# Fitting a nanobody to Alkalimonas OmpA

A tyrosine sits one residue from the end of the target chain, on a strand where several side chains of the starting nanobody meet it. The target is the outer membrane protein OmpA from Alkalimonas, possibly just one domain of it.

Target sequence: MITFGRVALSVACAVALSGCAANMQSSANSTEQNTSSVYAQSPGSVLTEHLNGVQQISLQELSSEQLKITFPGVTSFEFAARDITAEQKQALKTLSTALHQIDFQALEVLGHTDNRGNYDYNLQLSRERAKAVTEYLLSLGFQSDKLGYHGKGPDEPIADNNSAAGQAQNRRIEILVYL

Starting nanobody: EVQLVESGGGLVQPGGSLRLSCAASGRTFSDYALAWFRQAPGQEREFVAGISWDGSKTLYADSVRGRFTNSRDNSKNTLYLQMNSLRAEDTAVYYCAAGYNLIYIKNYKKFPGLYWGQGTLVTVSS

Folding the sequences together gives this model.
Amino acid sequence: MITFGRVALSVACAVALSGCAANMQSSANSTEQNTSSVYAQSPGSVLTEHLNGVQQISLQELSSEQLKITFPGVTSFEFAARDITAEQKQALKTLSTALHQIDFQALEVLGHTDNRGNYDYNLQLSRERAKAVTEYLLSLGFQSDKLGYHGKGPDEPIADNNSAAGQAQNRRIEILVYL
Amino acid sequence: EVQLVESGGGLVQPGGSLRLSCAASGRTFSDYALAWFRQAPGQEREFVAGISWDGSKTLYADSVRGRFTNSRDNSKNTLYLQMNSLRAEDTAVYYCAAGYNLIYIKNYKKFPGLYWGQGTLVTVSS
């Protein structure tokens, strides 16, 4: 069930791999090392440890109550644009295992596109992609009262839409974890 | 984004029935969990009933369970609250709310950012 792949965990994430909780990869995760056994592992540290080695997934701590996990679009969806790939299913199973080991309140799945093509089409595509991920999470046993999804279309880019590399980064799924 | 407008409030006798509607505008009504809240004078707004985005799960406050029925019709972008066996303590302004999921809605004080309607008054009086 649990599948390992090679995904750069980059928060802030330009630095990529975050198997190490001691340093700057864990900074979004409140980087205080576990300097004593009294200190329980944070939800972000638990997720980082389980997601280490899953390729192309990144984790970012947005606040003490909110984490963001980013999945690249290129490996997430099949030719028909709405069906998630076997690789994405494996990544979501790994995330599911990690989430069962922390306390969290809810998940929100956000779909994003680059800025090419028709705006309304991109909104609909991103919505349907977010919905497909959400339906898969339901199939893994998550309850619909803890899940939500939205399409953001091209409205929240994280990279330059004037380059192919930036466009690829903008085509993505984000999952917000509410703690 | 979604805008919500409640209707159907009014004066009703104890034991009577009333049906509230919440009309939504926006392209993604079916993406939201939806809920009814109410606020009596001098009281905090309280959760009444909620329904998940896919309609598969409903939650009710204990005070209304068995008397109120929450439902949604995504083809009409409308949330309903059927209120039966009304009591004086049901008197309140009733608000429709939309959010990412039911847990988010029930924790609205901790997780702000719900969409709210402007409310419709229900008065239960003999």
């Amino acid at each position: 069930m649990i599948t390992f792949g090679r995904v750069a965990l980059s928060v802030a994430c330009a630095v990529a791999l975050s198997g190490c909780a001691a340093n700057m990869q864990s900074s979004a995760n409140s980087t205080e090392q576990n300097t004593s056994s009294v200190y329980a592992q944070s939800p972000g540290s638990v997720l980082t440890e389980h997601l280490n080695g899953v390729q192309q997934i990144s984790l970012q701590e947005l606040s003490s109550e909110q984490l963001k996990i980013t999945f690249p679009g290129v490996t997430s969806f099949e030719f028909a644009a709405r069906d998630i790939t076997a690789e994405q299913k494996q990544a979501l199973k790994t995330l599911s295992t990690a989430l069962h080991q922390i306390d969290f309140q809810a998940l929100e799945v956000l779909g994003h596109t680059d800025n090419r093509g028709n705006y309304d089409y991109n909104l609909q595509l991103s919505r349907e992609r977010a919905k497909a991920v959400t339906e898969y999470l339901l199939s893994l046993g998550f309850q619909s009262d803890k899940l939500g999804y939205h399409g953001k279309g091209p409205d929240e880019p994280i990279a330059d839409n004037n380059s192919a590399a930036g466009q690829a980064q903008n085509r993505r799924i984000e999952i917000l974890v509410y703690l | 984004e979604v805008q919500l407008v409640e209707s159907g409030g009014g004066l009703v006798q104890p034991g009577g029935s009333l049906r509230l509607s919440c009309a939504a505008s926006g392209r993604t009504f079916s993406d939201y969990a939806l809920a009814w809240f109410r606020q009596a004078p001098g009281q905090e707004r309280e959760f009444v009933a909620g329904i998940s985005w896919d309609g598969s799960k409903t939650l009710y406050a204990d005070s209304v369970r068995g008397r109120f029925t929450n439902s949604r019709d995504n083809s009409k972008n409308t949330l309903y609250l059927q209120m039966n066996s009304l009591r004086a303590e049901d008197t309140a302004v009733y608000y429709c709310a939309a959010g990412y999921n039911l847990i988010y809605i029930k924790n609205y004080k901790k997780f702000p950012g719900l969409y709210w309607g402007q409310g419709t008054l229900v008065t239960v009086s003999s």

That tyrosine is the target's Y178. The nanobody's third binding loop, CDR3, covers it and the nearby strands, while CDR1 and CDR2 reach toward adjoining helices. Numbering runs sequentially along each chain, not by an antibody scheme.

All structures and binding outcomes here are computed rather than measured. Each candidate makes two nanobody swaps in the best design so far, so neither swap alone can be assigned the result.

## Y to H at position 32, N to D at position 101

The nanobody's Y32 rests against target H150, and its N101 against target K146 and L147. Predicted binding after these swaps is much weaker. No reliable pose emerges, so contacts cannot explain the loss.

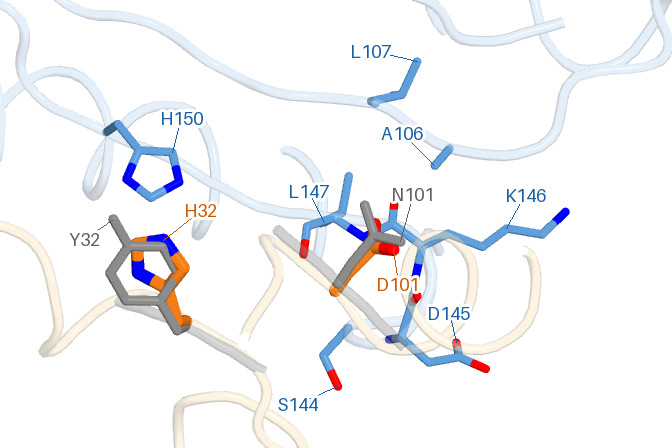
Swaps N to D at position 101 and Y to H at position 32 are laid onto the earlier pose near target K146, L147 and H150, with old side chains gray, new ones orange and target residues blue. The close-ups each come from a single predicted structure, whose polar contacts are dashed; some don't hold up in repeat predictions, and the text doesn't count them.

## R to K at position 27, F to Y at position 111

In the starting design, R27 forms a salt bridge with target D120, and F111 touches target Q105 and Y178. Modeling suggests that these swaps loosen binding. Both are chemically conservative, yet the pose is uncertain and the cause stays open.

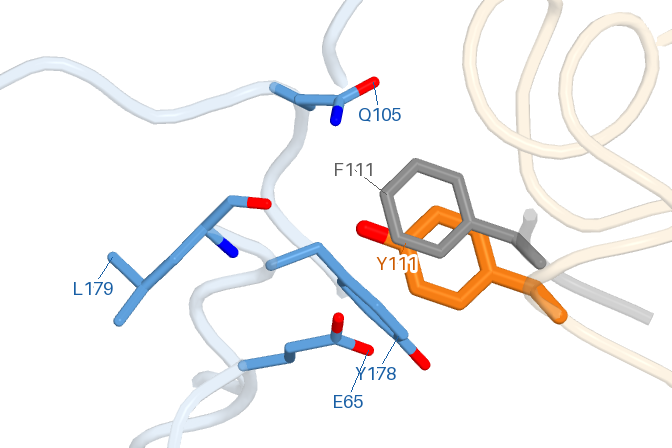
F to Y at position 111 is shown near target Q105 and Y178.

## Y to W at position 32, K to D at position 57

Y32 contacts target H150, while K57 in CDR2 lies against target D145. This candidate's predicted hold on the target is far weaker than the starting design's. It cannot be placed reliably, though repulsion between the new aspartate and target D145 is plausible.

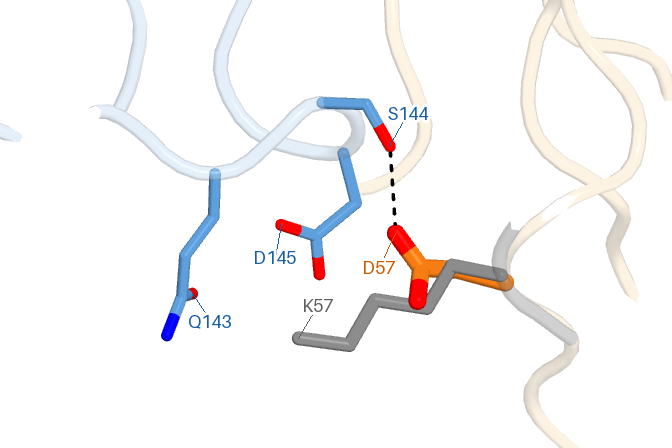
K to D at position 57 is shown near target Q143, S144 and D145.

## R to T at position 27, Y to F at position 104

This candidate replaces the arginine paired with target D120 and removes the hydroxyl from Y104, which leans on target Y178. Set against the starting design, its predicted binding is far superior, and both swaps carry forward.

T27 makes no steady contact, while F104 keeps target Y178 and adds A106. A less polar ring may suit that alanine's methyl group. The gain comes despite losing the salt bridge, Y32's contact with target H150, and K110's hydrogen bond to the target's L179 backbone.

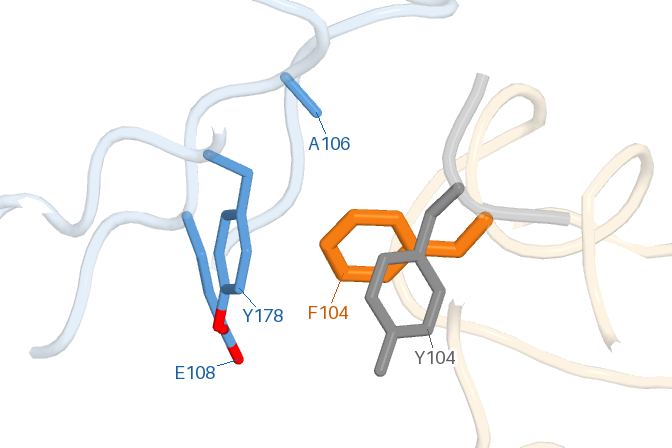
Y to F at position 104 is shown near target A106, E108 and Y178.

## N to G at position 101, I to T at position 103

N101 touches target K146 and L147. I103 touches target Q105 and K146 and shares a backbone hydrogen bond with target D145. Binding after these swaps is predicted to be much weaker than in the best design so far. There is no dependable pose, but both side chains shrink, which may leave too little surface for packing.

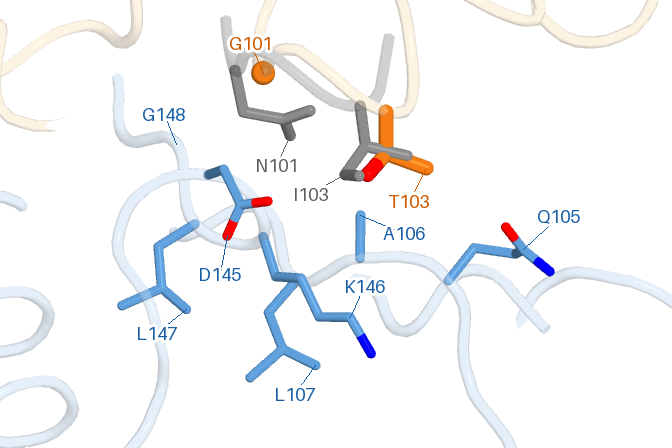
I to T at position 103 and N to G at position 101 are shown near target Q105, K146 and L147.

## D to E at position 31, I to G at position 103

D31 makes a salt bridge with target R127 and a hydrogen bond to target Y149, while I103 lies against target Q105 and K146. The modeled complex suggests that these swaps greatly loosen binding.

E31 keeps the salt bridge but trades target Y149 for H150. G103 retains only its backbone bond, and F104 loses target A106. New contacts form elsewhere, but apparently do not repay the lost packing.

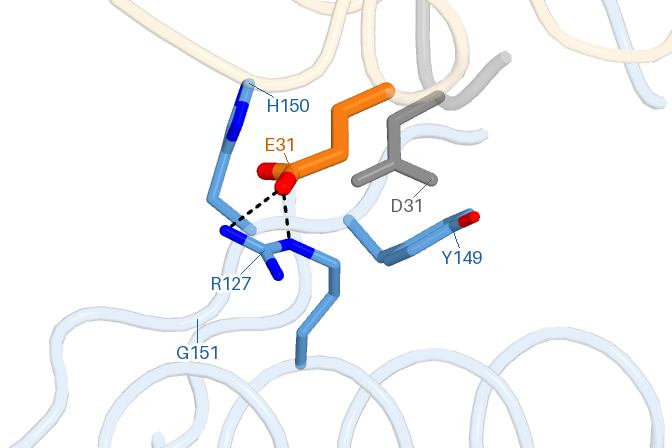
D to E at position 31 is shown near target R127, Y149 and H150.

## N to L at position 101, I to F at position 103

The polar N101 sits against target K146 and L147, and the branched I103 against target Q105 and K146. In this candidate, predicted binding is far stronger than in the best design so far. Both swaps carry forward.

L101 now reaches target A106, L107, E108, L147, G148 and Y178, while F103 meets target Q105, A106 and Y178. Covering these strands with nonpolar side chains probably outweighs the losses, which include the backbone bonds from positions 102 and 103 to target D145. Hydrogen bonds can be worth less than they appear, because both partners can also bond to water.

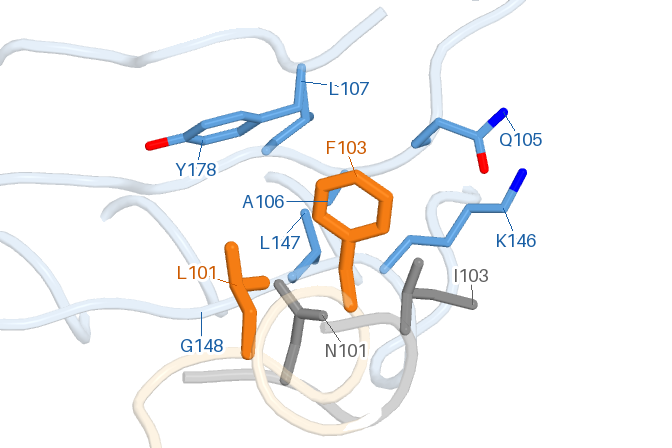
N to L at position 101 and I to F at position 103 are shown near target Q105, A106, L147 and Y178.

## S to D at position 56, Y to G at position 100

S56 hydrogen-bonds to target S144, and Y100 rests on target H150. Against the best design so far, this candidate's predicted binding is far inferior.

D56 only grazes target S144, G100 hardly reaches target G148 and H150, and L101 loses target Y178. Glycine may both remove packing and slacken the loop, while aspartate brings negative charge toward the region of target D145.

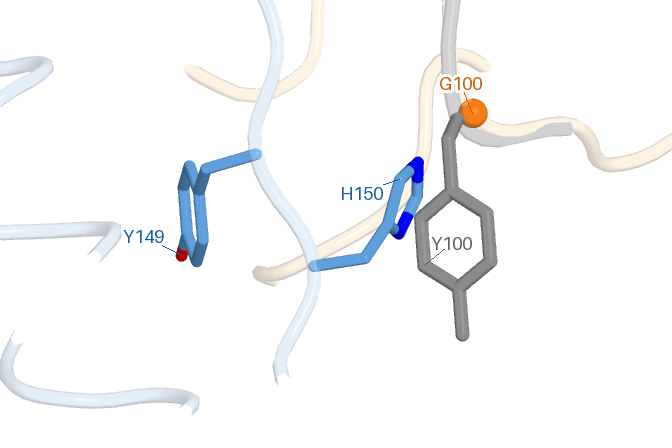
Y to G at position 100 is shown near target Y149 and H150.

## F to L at position 103, F to L at position 104

Both nanobody rings touch target Y178, with F103 also meeting target Q105 and A106, and F104 target E108. Predicted binding after these swaps is weaker.

L103 merely brushes target Q105, and L104 keeps only target Y178. Leucine is also hydrophobic, so the reach and flat shape of a ring probably matter at one or both positions.

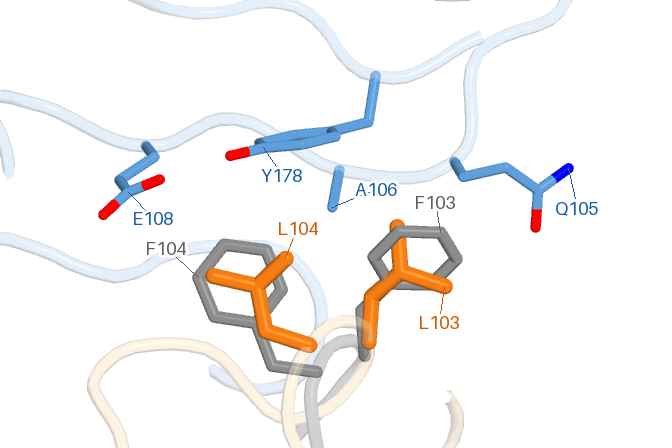
F to L at positions 103 and 104 is shown near target Q105, A106, E108 and Y178.

## Y to H at position 100, F to N at position 103

Y100 contacts target H150, and F103 covers target Q105, A106 and Y178. The modeled complex suggests that these swaps loosen binding sharply.

H100 hydrogen-bonds to target H150, and N103 to the target backbone at Q105 and D145. However, the ring's packing at 103 is gone, F104 shifts its contacts, and K110 loses its salt bridge with target E65. The added polar bonds seem a poor exchange.

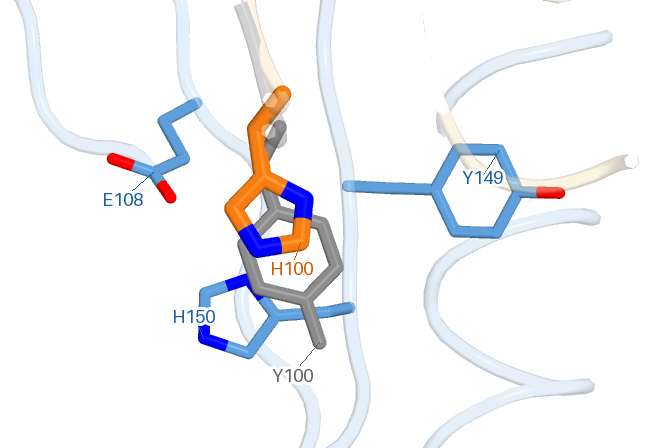
Y to H at position 100 is shown near target E108, Y149 and H150.

## W to R at position 53, F to R at position 103

W53 lies against target T134, L138 and Y149 and hydrogen-bonds to the target's L147 backbone. F103 meets target Q105, A106 and Y178. This candidate's predicted grip is far weaker than that of the best design so far. No trustworthy pose results, but charged side chains plausibly suit these surfaces less well than rings do.

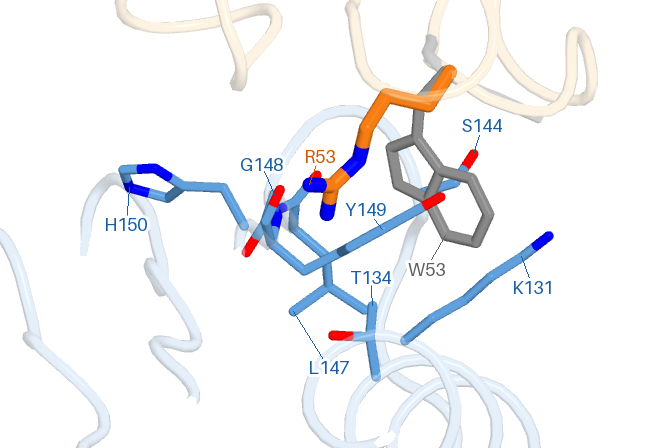
W to R at position 53 is laid onto the earlier pose near target K131, T134 and Y149.

## S to R at position 52, F to Y at position 104

The small S52 hydrogen-bonds to target S144, and F104 touches target E108 and Y178. Compared with the best design so far, predicted binding is far inferior. The pose is unresolved, so crowding by arginine and a cost for restoring the hydroxyl remain guesses.

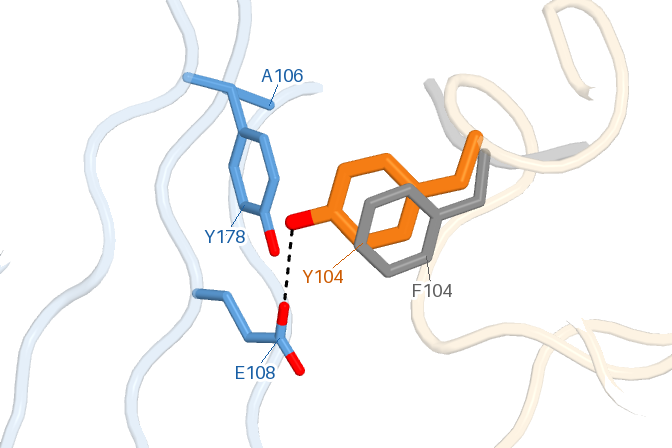
F to Y at position 104 is shown near target A106, E108 and Y178.

## L to P at position 101, F to A at position 104

L101 spans the target strands around A106, L147 and Y178, while F104 contacts target E108 and Y178. Binding after these swaps is expected to be much weaker.

P101 loses target L107, E108 and G148, and A104 also loses target E108. Although Y100 picks up target E108 and Y149, the smaller side chains likely cover the strands less well, and proline may constrain the loop.

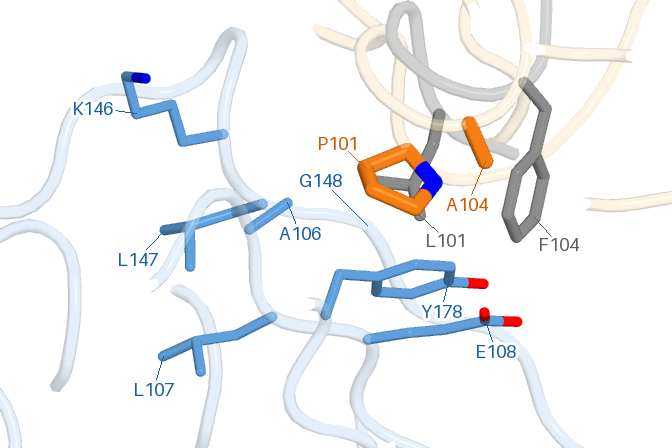
L to P at position 101 and F to A at position 104 are shown near target A106, E108, L147 and Y178.

## W to R at position 53, F to E at position 103

W53 again starts against target T134, L138 and Y149, and F103 against target Q105, A106 and Y178. Modeling suggests that these swaps greatly loosen binding, and it yields no reliable pose. Both charges have now fared poorly at 103, but always alongside R53, which could itself account for the losses.

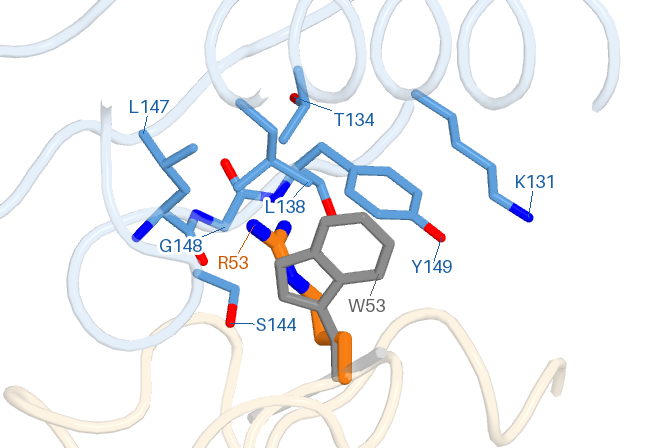
W to R at position 53 is laid onto the earlier pose near target T134, L138 and Y149.

## S to R at position 52, L to M at position 101

S52 bonds to target S144, and L101 lies across the target strands, including Y178. In this candidate, predicted binding is far weaker than in the best design so far.

M101 keeps leucine's contacts except target Y178. R52 presses against target L138 and S144, while W53 loses target L138 and its bond to target L147, and D54 loses its bond to target S144. The bulky arginine may be displacing its CDR2 neighbors.

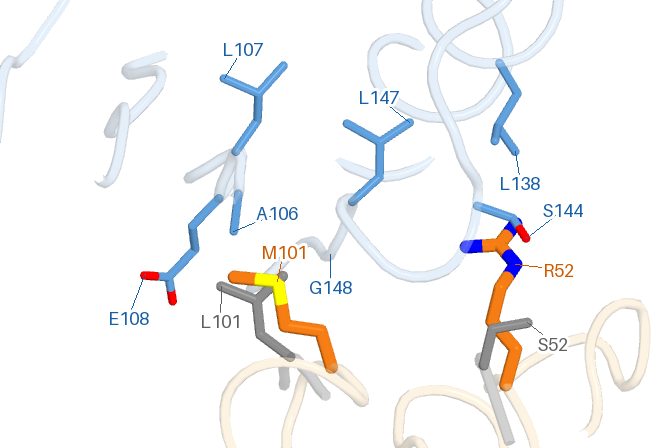
L to M at position 101 and S to R at position 52 are shown near target A106, L138, S144 and L147.

## What this target wants from a binder

The best design overall carries R to T at position 27, N to L at position 101, I to F at position 103 and Y to F at position 104. It is predicted to bind far better than the start, with a confidently modeled interface.

Final nanobody: EVQLVESGGGLVQPGGSLRLSCAASGTTFSDYALAWFRQAPGQEREFVAGISWDGSKTLYADSVRGRFTNSRDNSKNTLYLQMNSLRAEDTAVYYCAAGYLLFFIKNYKKFPGLYWGQGTLVTVSS

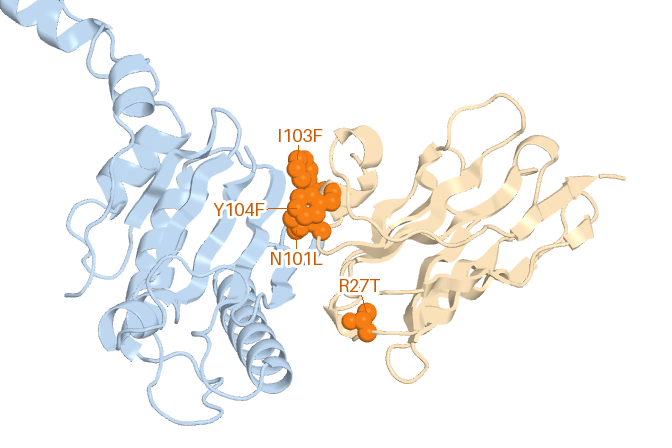
The whole final complex shows the target in pale blue, the nanobody in pale orange and the side chains that differ from the start as orange spheres.

The predictions favor a hydrophobic CDR3 cluster around target Y178, with leucine at 101 spanning the strands and phenylalanines at 103 and 104. Alongside it, F111 also touches target Y178, Y100 rests on target H150, and K110 pairs with target E65.

In the other loops, they favor keeping the large ring of W53 against target T134, L138 and Y149, small polar side chains at 52, 54 and 56 around target S144, and D31 paired with target R127. The starting salt bridge from position 27 appears dispensable.

With the caution that every swap has a partner, the predictions argue against shrinking the side chains at 100, 101, 103 and 104, placing charge at 53, 101 or 103, crowding position 52, or adding acidic residues near target D145.